Design review of a nanobody against Octopus P subunit p14-like isoform X2

The target is Octopus P subunit p14-like isoform X2, or possibly one domain of it: MKTLKLQRIVVKSPLRNWFLLVKIEFADQNNTIKAASFKSLLLMAVRSLHGEIAASANIFVRKFDEQKLETILMVPHTHLLHLWTSIITVTNLCDKACTLHVLQVSQHLMAIGNSSRQLSYPT

The starting binder is a nanobody of 119 residues: QLQLVESGGGLVQPGGSLRLSCEASGFTFSNAILGWYRQAPGKQRELVAFIDTDGETGYADSVKGRFTISRDNAKNTVYLQMNSLRPEDTAIYYCAALEIRYNRPNGYWGKGTPVTVSS

Here is the predicted structure of the unmutated complex.
């Protein structure tokens, strides 16, 4: 078994994930961005600030609303500060001036956008 | 009123040590994730170390084994012990805190404390 490197996935403690509701505000209200571009640029900002390991695939885009420019991000507990600091330092996306707003942070997805979004998901 | 005040910076020779302190007020310190960042001239601010509410720590690769982050919740203070200092560690060092209250982030930066490592 040594040559197969059979490692069971051992959860040493419960995985603690955080959900962030993030609003993208462009200085020019006509500007927009697609989900894939946003994720790529966000990961570049995380890598620039925190290095390659922090930019690895621990950040997930759970939802992206292109019309509202709102997104729900999921990140492990160990990366919450990394993600938050990267978001608040962003001043542009594709050379388009912007500000990112972290509106809510919760360990429960259902607590995010407790108004109309909860009505869209059967629970 | 929430404040983060760094202290302990200064001029030190290569191979020397410094201990940075960041004292917090105006929020529930035990509920905050804390970090140290640094910004060298002409460079972007970068993470140095963090410590979460459970005391779990993480470090940038460039400082692993040389720097130690710790927290004292009774004194509302986070520390960065910096050993084996090198000229490339020269930067302004900033304390950061992220507190989550009622699902809302409250994030703060200190004003920074300069560290110069030169012979």
């Amino acid at each position: 078994m040594k040559t197969l490197k059979l490692q069971r996935i051992v959860v040493k403690s419960p995985l603690r994930n955080w959900f962030l509701l993030v609003k993208i505000e462009f200085a020019d209200q006509n500007n927009t961005i697609k989900a894939a571009s946003f994720k790529s640029l966000l990961l570049m900002a995380v890598r620039s600030l925190h290095g390659e390991i922090a930019a690895s695939a621990n950040i997930f885009v759970r939802k992206f609303d292109e019309q509202k420019l709102e997104t729900i991000l999921m990140v492990p507990h160990t990366h919450l500060l990394h993600l938050w600091t990267s978001i608040i330092t962003v001043t542009n996306l594709c050379d388009k001036a912007c500000t990112l707003h972290v509106l809510q942070v919760s360990q429960h997805l259902m607590a995010i956008g407790n108004s109309s979004r909860q009505l869209s998901y059967p629970t | 009123q929430l404040q983060l005040v760094e202290s302990g910076g200064g001029l030190v020779q290569p191979g020397g040590s410094l201990r940075l302190s960041c004292e917090a007020s105006g929020f529930t310190f035990s509920n905050a994730i804390l970090g140290w960042y640094r910004q060298a001239p002409g460079k972007q601010r970068e993470l140095v170390a963090f410590i979460d509410t459970d005391g779990e720590t993480g470090y940038a690769d460039s400082v692993k084994g040389r720097f130690t982050i710790s927290r004292d919740n009774a004194k509302n203070t986070v520390y960065l012990q910096m050993n084996s200092l090198r000229p490339e560690d020269t930067a302004i060092y900033y304390c950061a805190a992220l507190e989550i209250r009622y699902n809302r982030p409250n994030g703060y930066w200190g004003k920074g404390t300069p560290v110069t490592v030169s012979s």

The site spans a helical face of the target, carrying L80, L81, H82, W84 and T85, and a strand surface carrying W18, V102 and V105. The nanobody covers it with its three binding loops (CDR1 to CDR3) and framework residues including Y37, L47 and W109. Numbering is sequential along each chain. All structures and binding outcomes here are computed by a model, and none is measured. Each variant carries binder mutations and is compared with the baseline, the best design so far.

Scoring F50R+L98F+R104F suggests poorer predicted binding. In the baseline, F50 in CDR2 rests on target T78 and H82, L98 in CDR3 sits against target L80, L81 and W84, and R104 is peripheral. The variant has no reliable pose. A new charge and a bulkier ring may both fit the helical face badly.

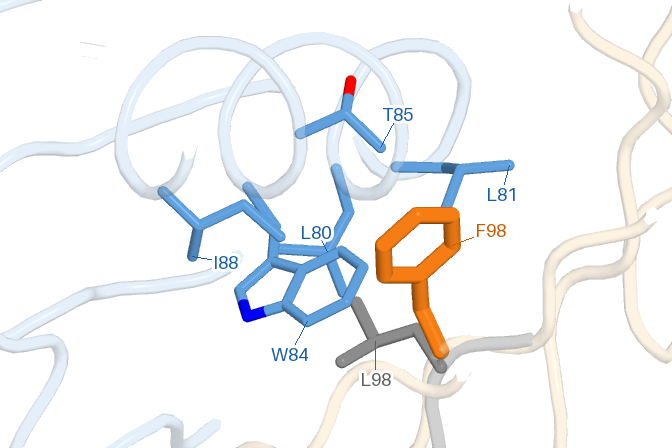
L98F is overlaid on the earlier pose near target L80, L81 and W84, with the old side chain gray, the new one orange and target residues blue. Here and below, any dashes link polar atoms that lie close in one sampled model; the text counts only contacts that most of the models share.

Summary for A97G+N103T+G107I: a large predicted setback. In CDR3, A97 and G107 only graze target W84, while N103 makes a backbone hydrogen bond with target V105. The model cannot place the variant with confidence. Removing one glycine and adding another could change the loop's shape and disturb that pairing.

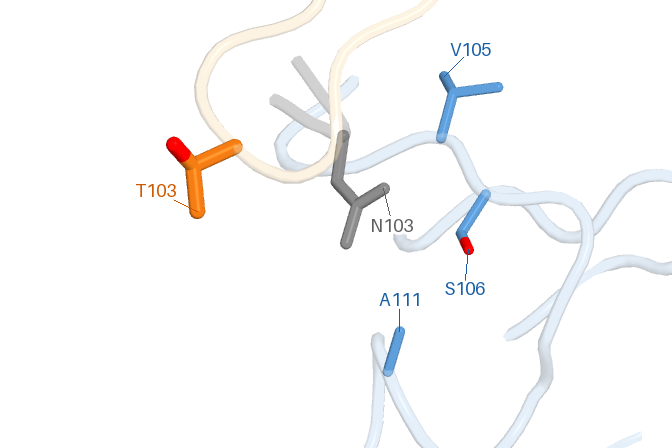
N103T is shown with target V105, S106 and A111.

In the presence of L98M+I100Y, modelled binding appears greatly diminished. L98 lies on the helical face and I100 on target W18 and V105, so two hydrophobic CDR3 contacts change together. No dependable pose results. Flexible methionine and large tyrosine may match these surfaces less well than compact, branched side chains.

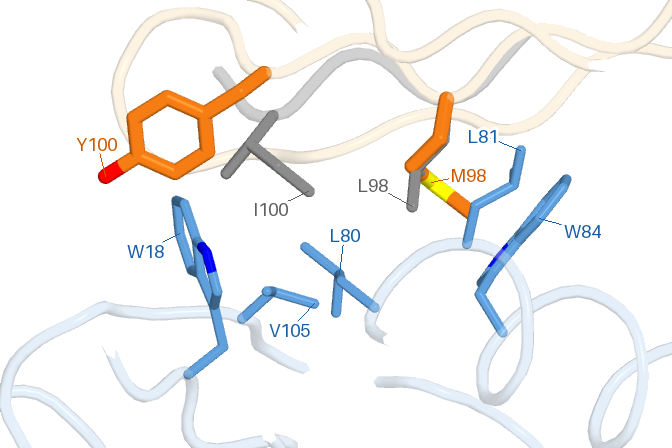
L98M+I100Y is overlaid on the earlier pose near target W18, L81, W84 and V105.

Per the model, binding after E56Y+G107D+Y108E moves sharply downward. All three original residues are marginal contacts, E56 near target H77 and T78 and the others near target W84. The variant's placement is uncertain, though two acidic groups beside a tryptophan could be costly to strip of water.

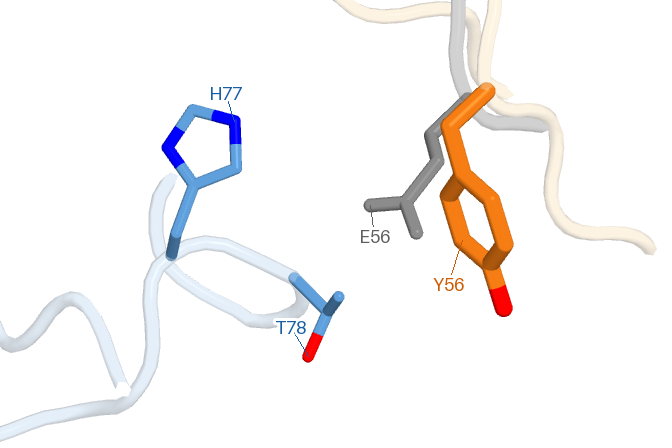
E56Y is overlaid on the earlier pose near target H77 and T78.

Note on D54N+L98T+R104N: predicted binding goes down steeply. D54 in CDR2 forms a salt bridge with target R16, which neutral asparagine cannot reproduce, and threonine offers the helical face less hydrophobic surface than L98. R104 makes little contact to begin with. Without a trustworthy pose, the blame cannot be divided.

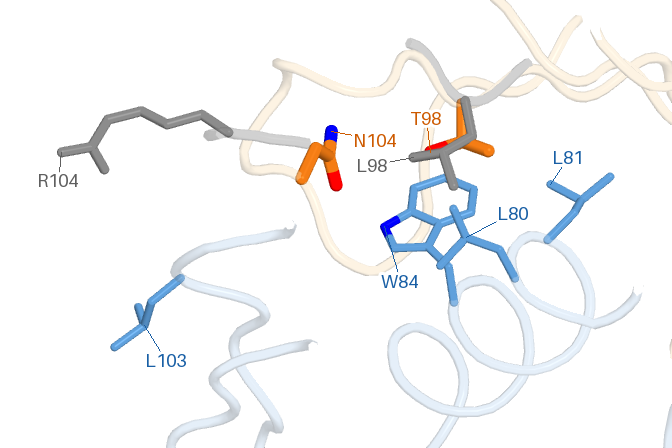
L98T+R104N is overlaid on the earlier pose near target L80, L81, W84 and L103.

Scoring L98Y+P105N+G107S suggests much poorer predicted binding. Binder P105 lies against target V102, Q104 and V105, and its ring probably stiffens CDR3. Asparagine gives up that constraint, while tyrosine and serine add hydroxyl groups near target W84. The model finds no convincing arrangement for the variant.

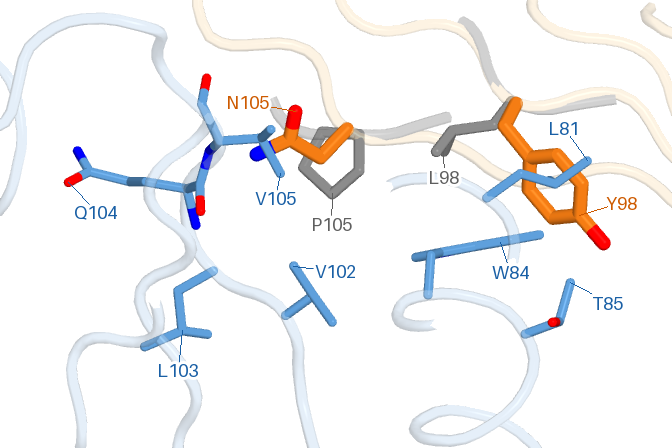
L98Y+P105N is overlaid on the earlier pose near target L81, W84, V102 and V105.

For F50L+R104S, the prediction amounts to a major setback. Leucine replaces the ring that meets target T78 and H82, and serine replaces an arginine that only brushes target L103 and V105. No reliable pose emerges, and the old contacts do not explain so large a loss.

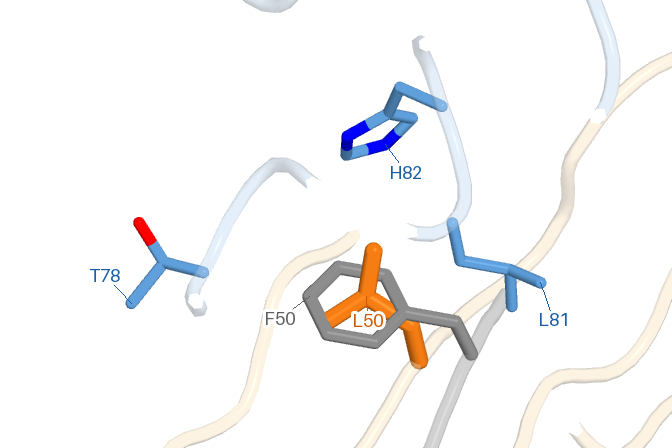
F50L is shown with target T78, L81 and H82.

With L34I+F50V present, modelled binding appears enhanced. V50 leaves target T78 and H82 for L81, a good partner for a small aliphatic group, while position 34 in CDR1 still only skims target L81. Binder I33 gains target W18, and D54 adds packing against target R16. Binder Y37 gains a hydrogen bond to target H82 and stops packing against target H50. The benefit may come from this wider resettling, and both mutations enter the baseline.

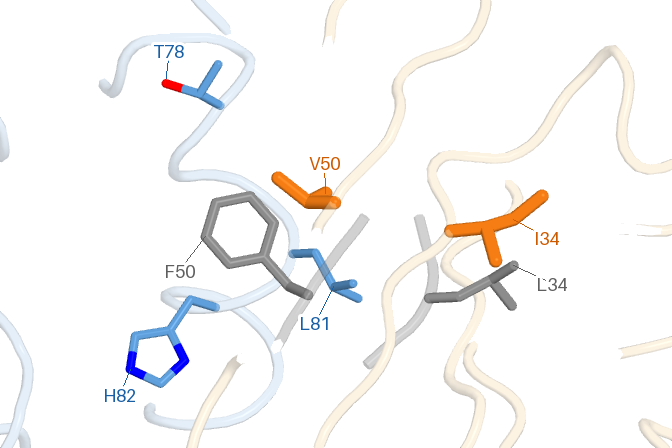
L34I+F50V is shown with target T78, L81 and H82.

The model puts binding after D52L+D54E+T57L far below the new baseline. Binder D52 and D54 both form salt bridges with target R16, D52 also hydrogen bonds to target H77, and T57 hardly reaches target T78. Leucine can make neither of D52's bonds, and glutamate holds its charge farther out than aspartate. These are plausible costs, although the pose is unresolved.

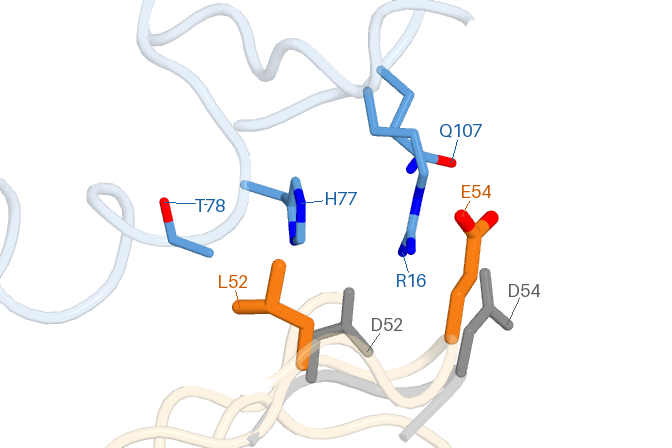
D52L+D54E is overlaid on the earlier pose near target R16, H77 and T78.

Note on P105V+G107L: expected binding falls a long way. The proline contacts target V102 and V105, and the glycine lies at the edge of target W84. Both replacements are hydrophobic, yet the variant cannot be placed reliably, so the backbone shape of CDR3 may matter as well as its greasiness.

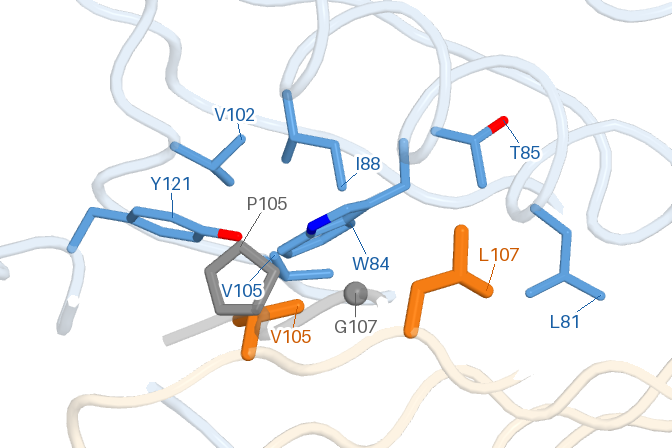
P105V+G107L is shown with target W84, I88, V102 and V105.

Scoring D54W+L98Q+N103F points to far weaker predicted binding. The variant removes an acid from beside target R16 and puts a polar amide where L98 meets target L80 and W84. The bond from N103 uses backbone atoms and could in principle survive, but there is no firm pose in which to check.

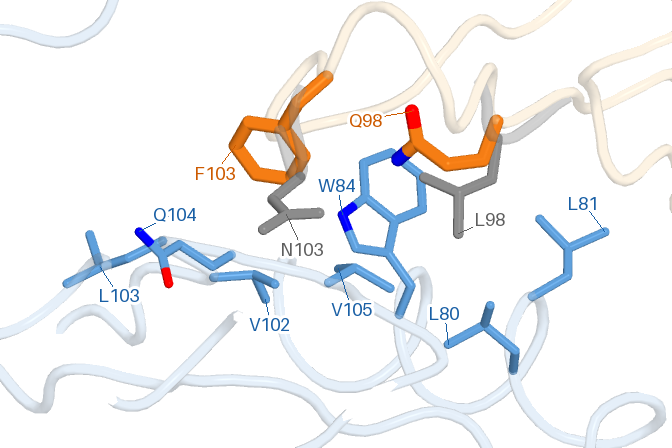
L98Q+N103F is overlaid on the earlier pose near target L80, W84 and V105.

Summary for L98N+I100V+Y102W: a severe predicted setback. Asparagine makes position 98 polar, and valine shortens the side chain that reaches target W18 and V105. Binder Y102 has no stable target contact to lose. Reduced hydrophobic packing is a reasonable guess, as the model settles on no clear pose.

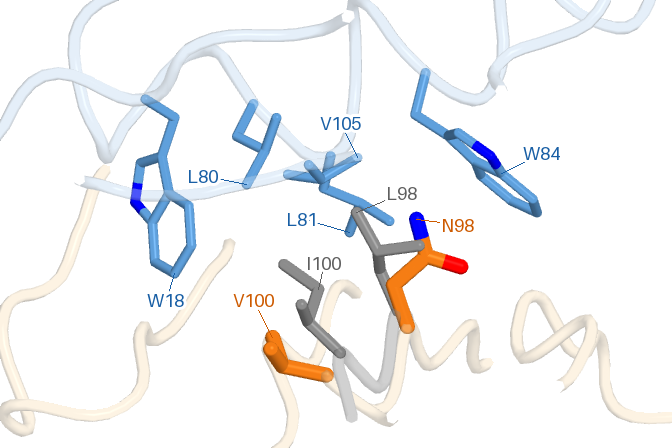
L98N+I100V is overlaid on the earlier pose near target W18, L80, W84 and V105.

In the presence of V50F+E56D+Y108L, predicted binding appears stronger. The restored F50 moves from target L81 to H82, and L108 comes just within reach of target W84. The shorter D56 loses the salt bridge to target R16 and the contacts with target H77. As the pose shifts, binder D52 also loses its salt bridge, I33 trades target W18 for L81, and binder Y37 returns from target H82 to H50. This mix of gains and losses does not clearly explain the improvement. All three mutations are carried forward.

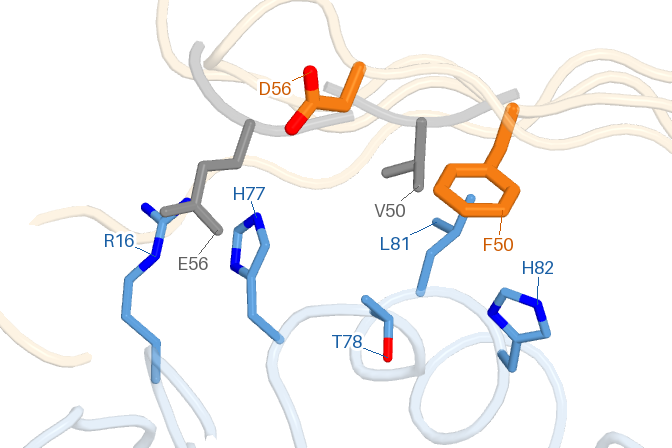
V50F+E56D is shown with target R16, H77, L81 and H82.

Per the model, binding after D52H+T53Y+A96R drops far below the baseline. D52 hydrogen bonds to target H77 and rests against it, while T53 and A96 make only glancing contacts. Larger residues may crowd CDR2, and arginine would need room for a long, charged side chain near target T85. No reliable pose is available to confirm either idea.

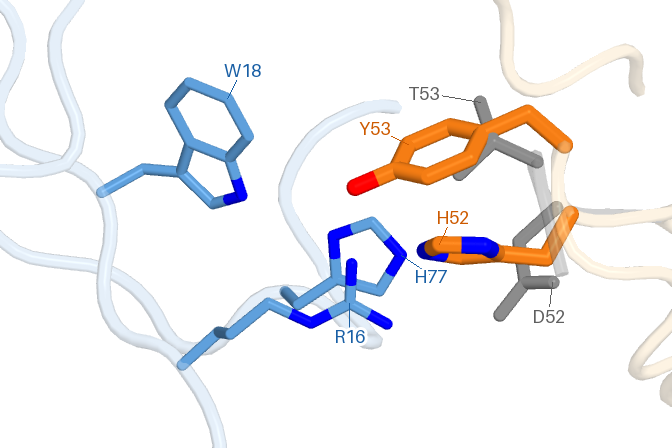
D52H+T53Y is overlaid on the earlier pose near target R16, W18 and H77.

Note on I33L+D54Y+N103R: predicted binding goes down. L33 keeps the contacts with target L80 and L81. R103 retains the backbone bond to target V105, lies along target S106 and A111, and hydrogen bonds to the A111 backbone. However, Y54 exchanges the salt bridge with target R16 for packing against target H77, and binder I100 loses target L80. These losses may outweigh the arginine's added contacts.

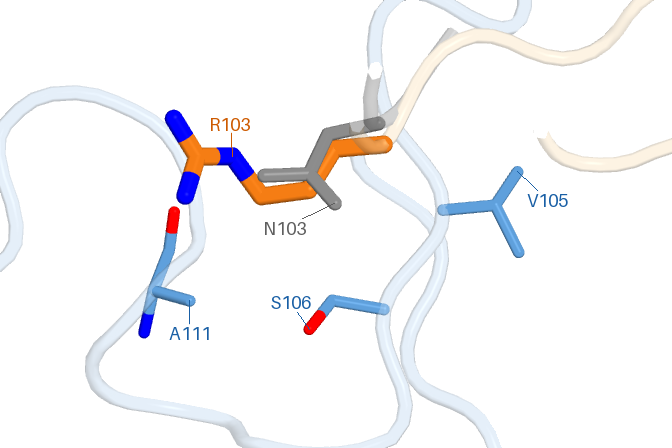
N103R is shown with target V105, S106 and A111.

Scoring D56Y+N103R+G107F suggests better predicted binding. Y56 lies against target H77 and T78, where aspartate had no steady partner. R103 again adds target S106 and A111 to its backbone pairing, this time with binder D54 intact. F107 covers target W84 and I88, a hydrophobic surface that glycine has no side chain to fill.

The pose also shifts. Binder I33, L47 and F50 gain target W18, L81 and T78 respectively, while binder Y37 loses target H50 and binder L47 loses a backbone bond to target L49. The three mutations join the baseline and share the credit, since none is tested alone.

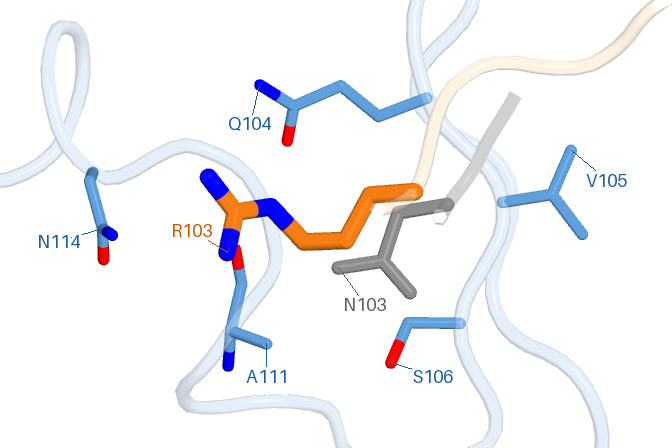
N103R is shown with target Q104, V105, S106, A111 and N114.

With R103Y+P105W+F107M, modelled binding appears much diminished. The variant replaces the arginine that reaches target A111, the proline nestled among target W84, V102 and V105, and the ring covering target W84 and I88. Its pose is undetermined. Tryptophan may be too large for the proline's place, though any of the three changes could contribute.

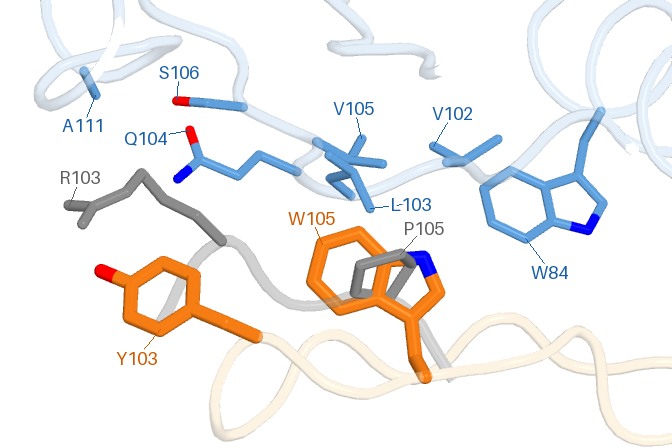
R103Y+P105W is overlaid on the earlier pose near target W84, V102, V105 and A111.

Per the model, binding after I33V+D54Y+P105I moves steeply downward. Valine trims the side chain touching target W18 and L81, tyrosine removes a charge partner of target R16, and isoleucine takes away the proline ring. The model gives no credible pose, but the result agrees with the other variants that replace D54 or P105.

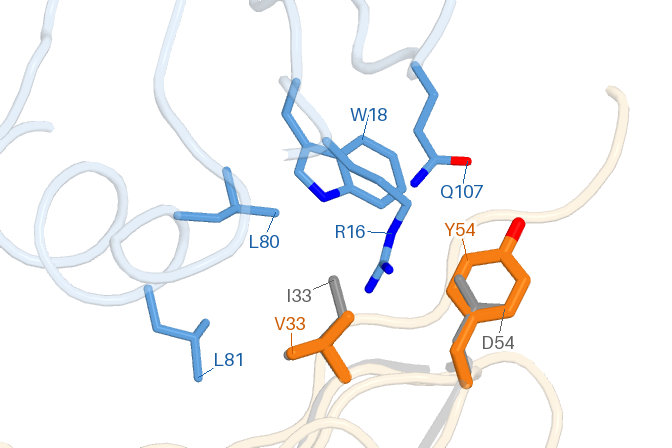
I33V+D54Y is overlaid on the earlier pose near target R16, W18 and L81.

The best design overall is L34I+E56Y+N103R+G107F+Y108L relative to the start, with a confidently modelled interface and far better predicted binding: QLQLVESGGGLVQPGGSLRLSCEASGFTFSNAIIGWYRQAPGKQRELVAFIDTDGYTGYADSVKGRFTISRDNAKNTVYLQMNSLRPEDTAIYYCAALEIRYRRPNFLWGKGTPVTVSS

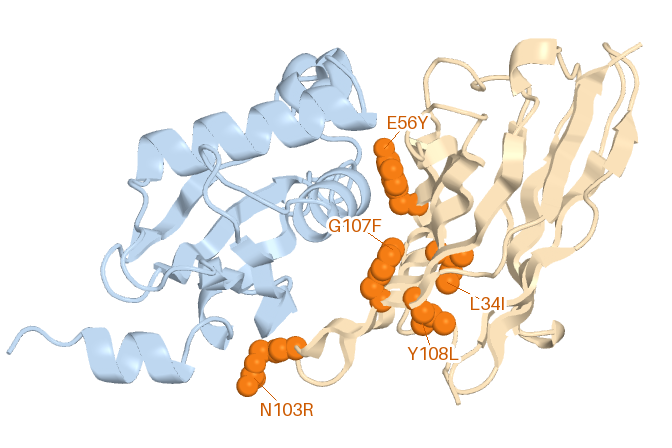
The final complex shows the target in pale blue and the binder in pale orange, with side chains that differ from the start as orange spheres.

The predictions favor a binder that covers the target's helical face with well-fitted hydrophobic side chains. That means leucine at 98 against target L80, L81 and W84, phenylalanine at 107 against target W84 and I88, and isoleucine at 33 against target W18 and L81. Framework Y37, L47 and W109 support this patch, and position 50 accepts phenylalanine or valine, depending on its companions. Along the target's strands, the favored binder residues are I100, P105 and an arginine at 103 that keeps the backbone bond to target V105 while reaching target A111. In CDR2, the predictions favor aspartates at 52 and 54 facing target R16, and tyrosine at 56 over target H77 and T78.

Every variant that replaces binder I33, D52, D54, L98, I100 or P105 is predicted to bind worse, as is every one that replaces R104, despite its scant contact. Hydrophobicity alone is no guarantee, since isoleucine, leucine and methionine at 107 appear only in losing variants. These mutations all come in groups, and even Y56 and R103 appear in losing combinations, so no single substitution is ruled out. On balance, the predictions favor keeping the hydrophobic center and the acidic pair intact while adding contacts around them.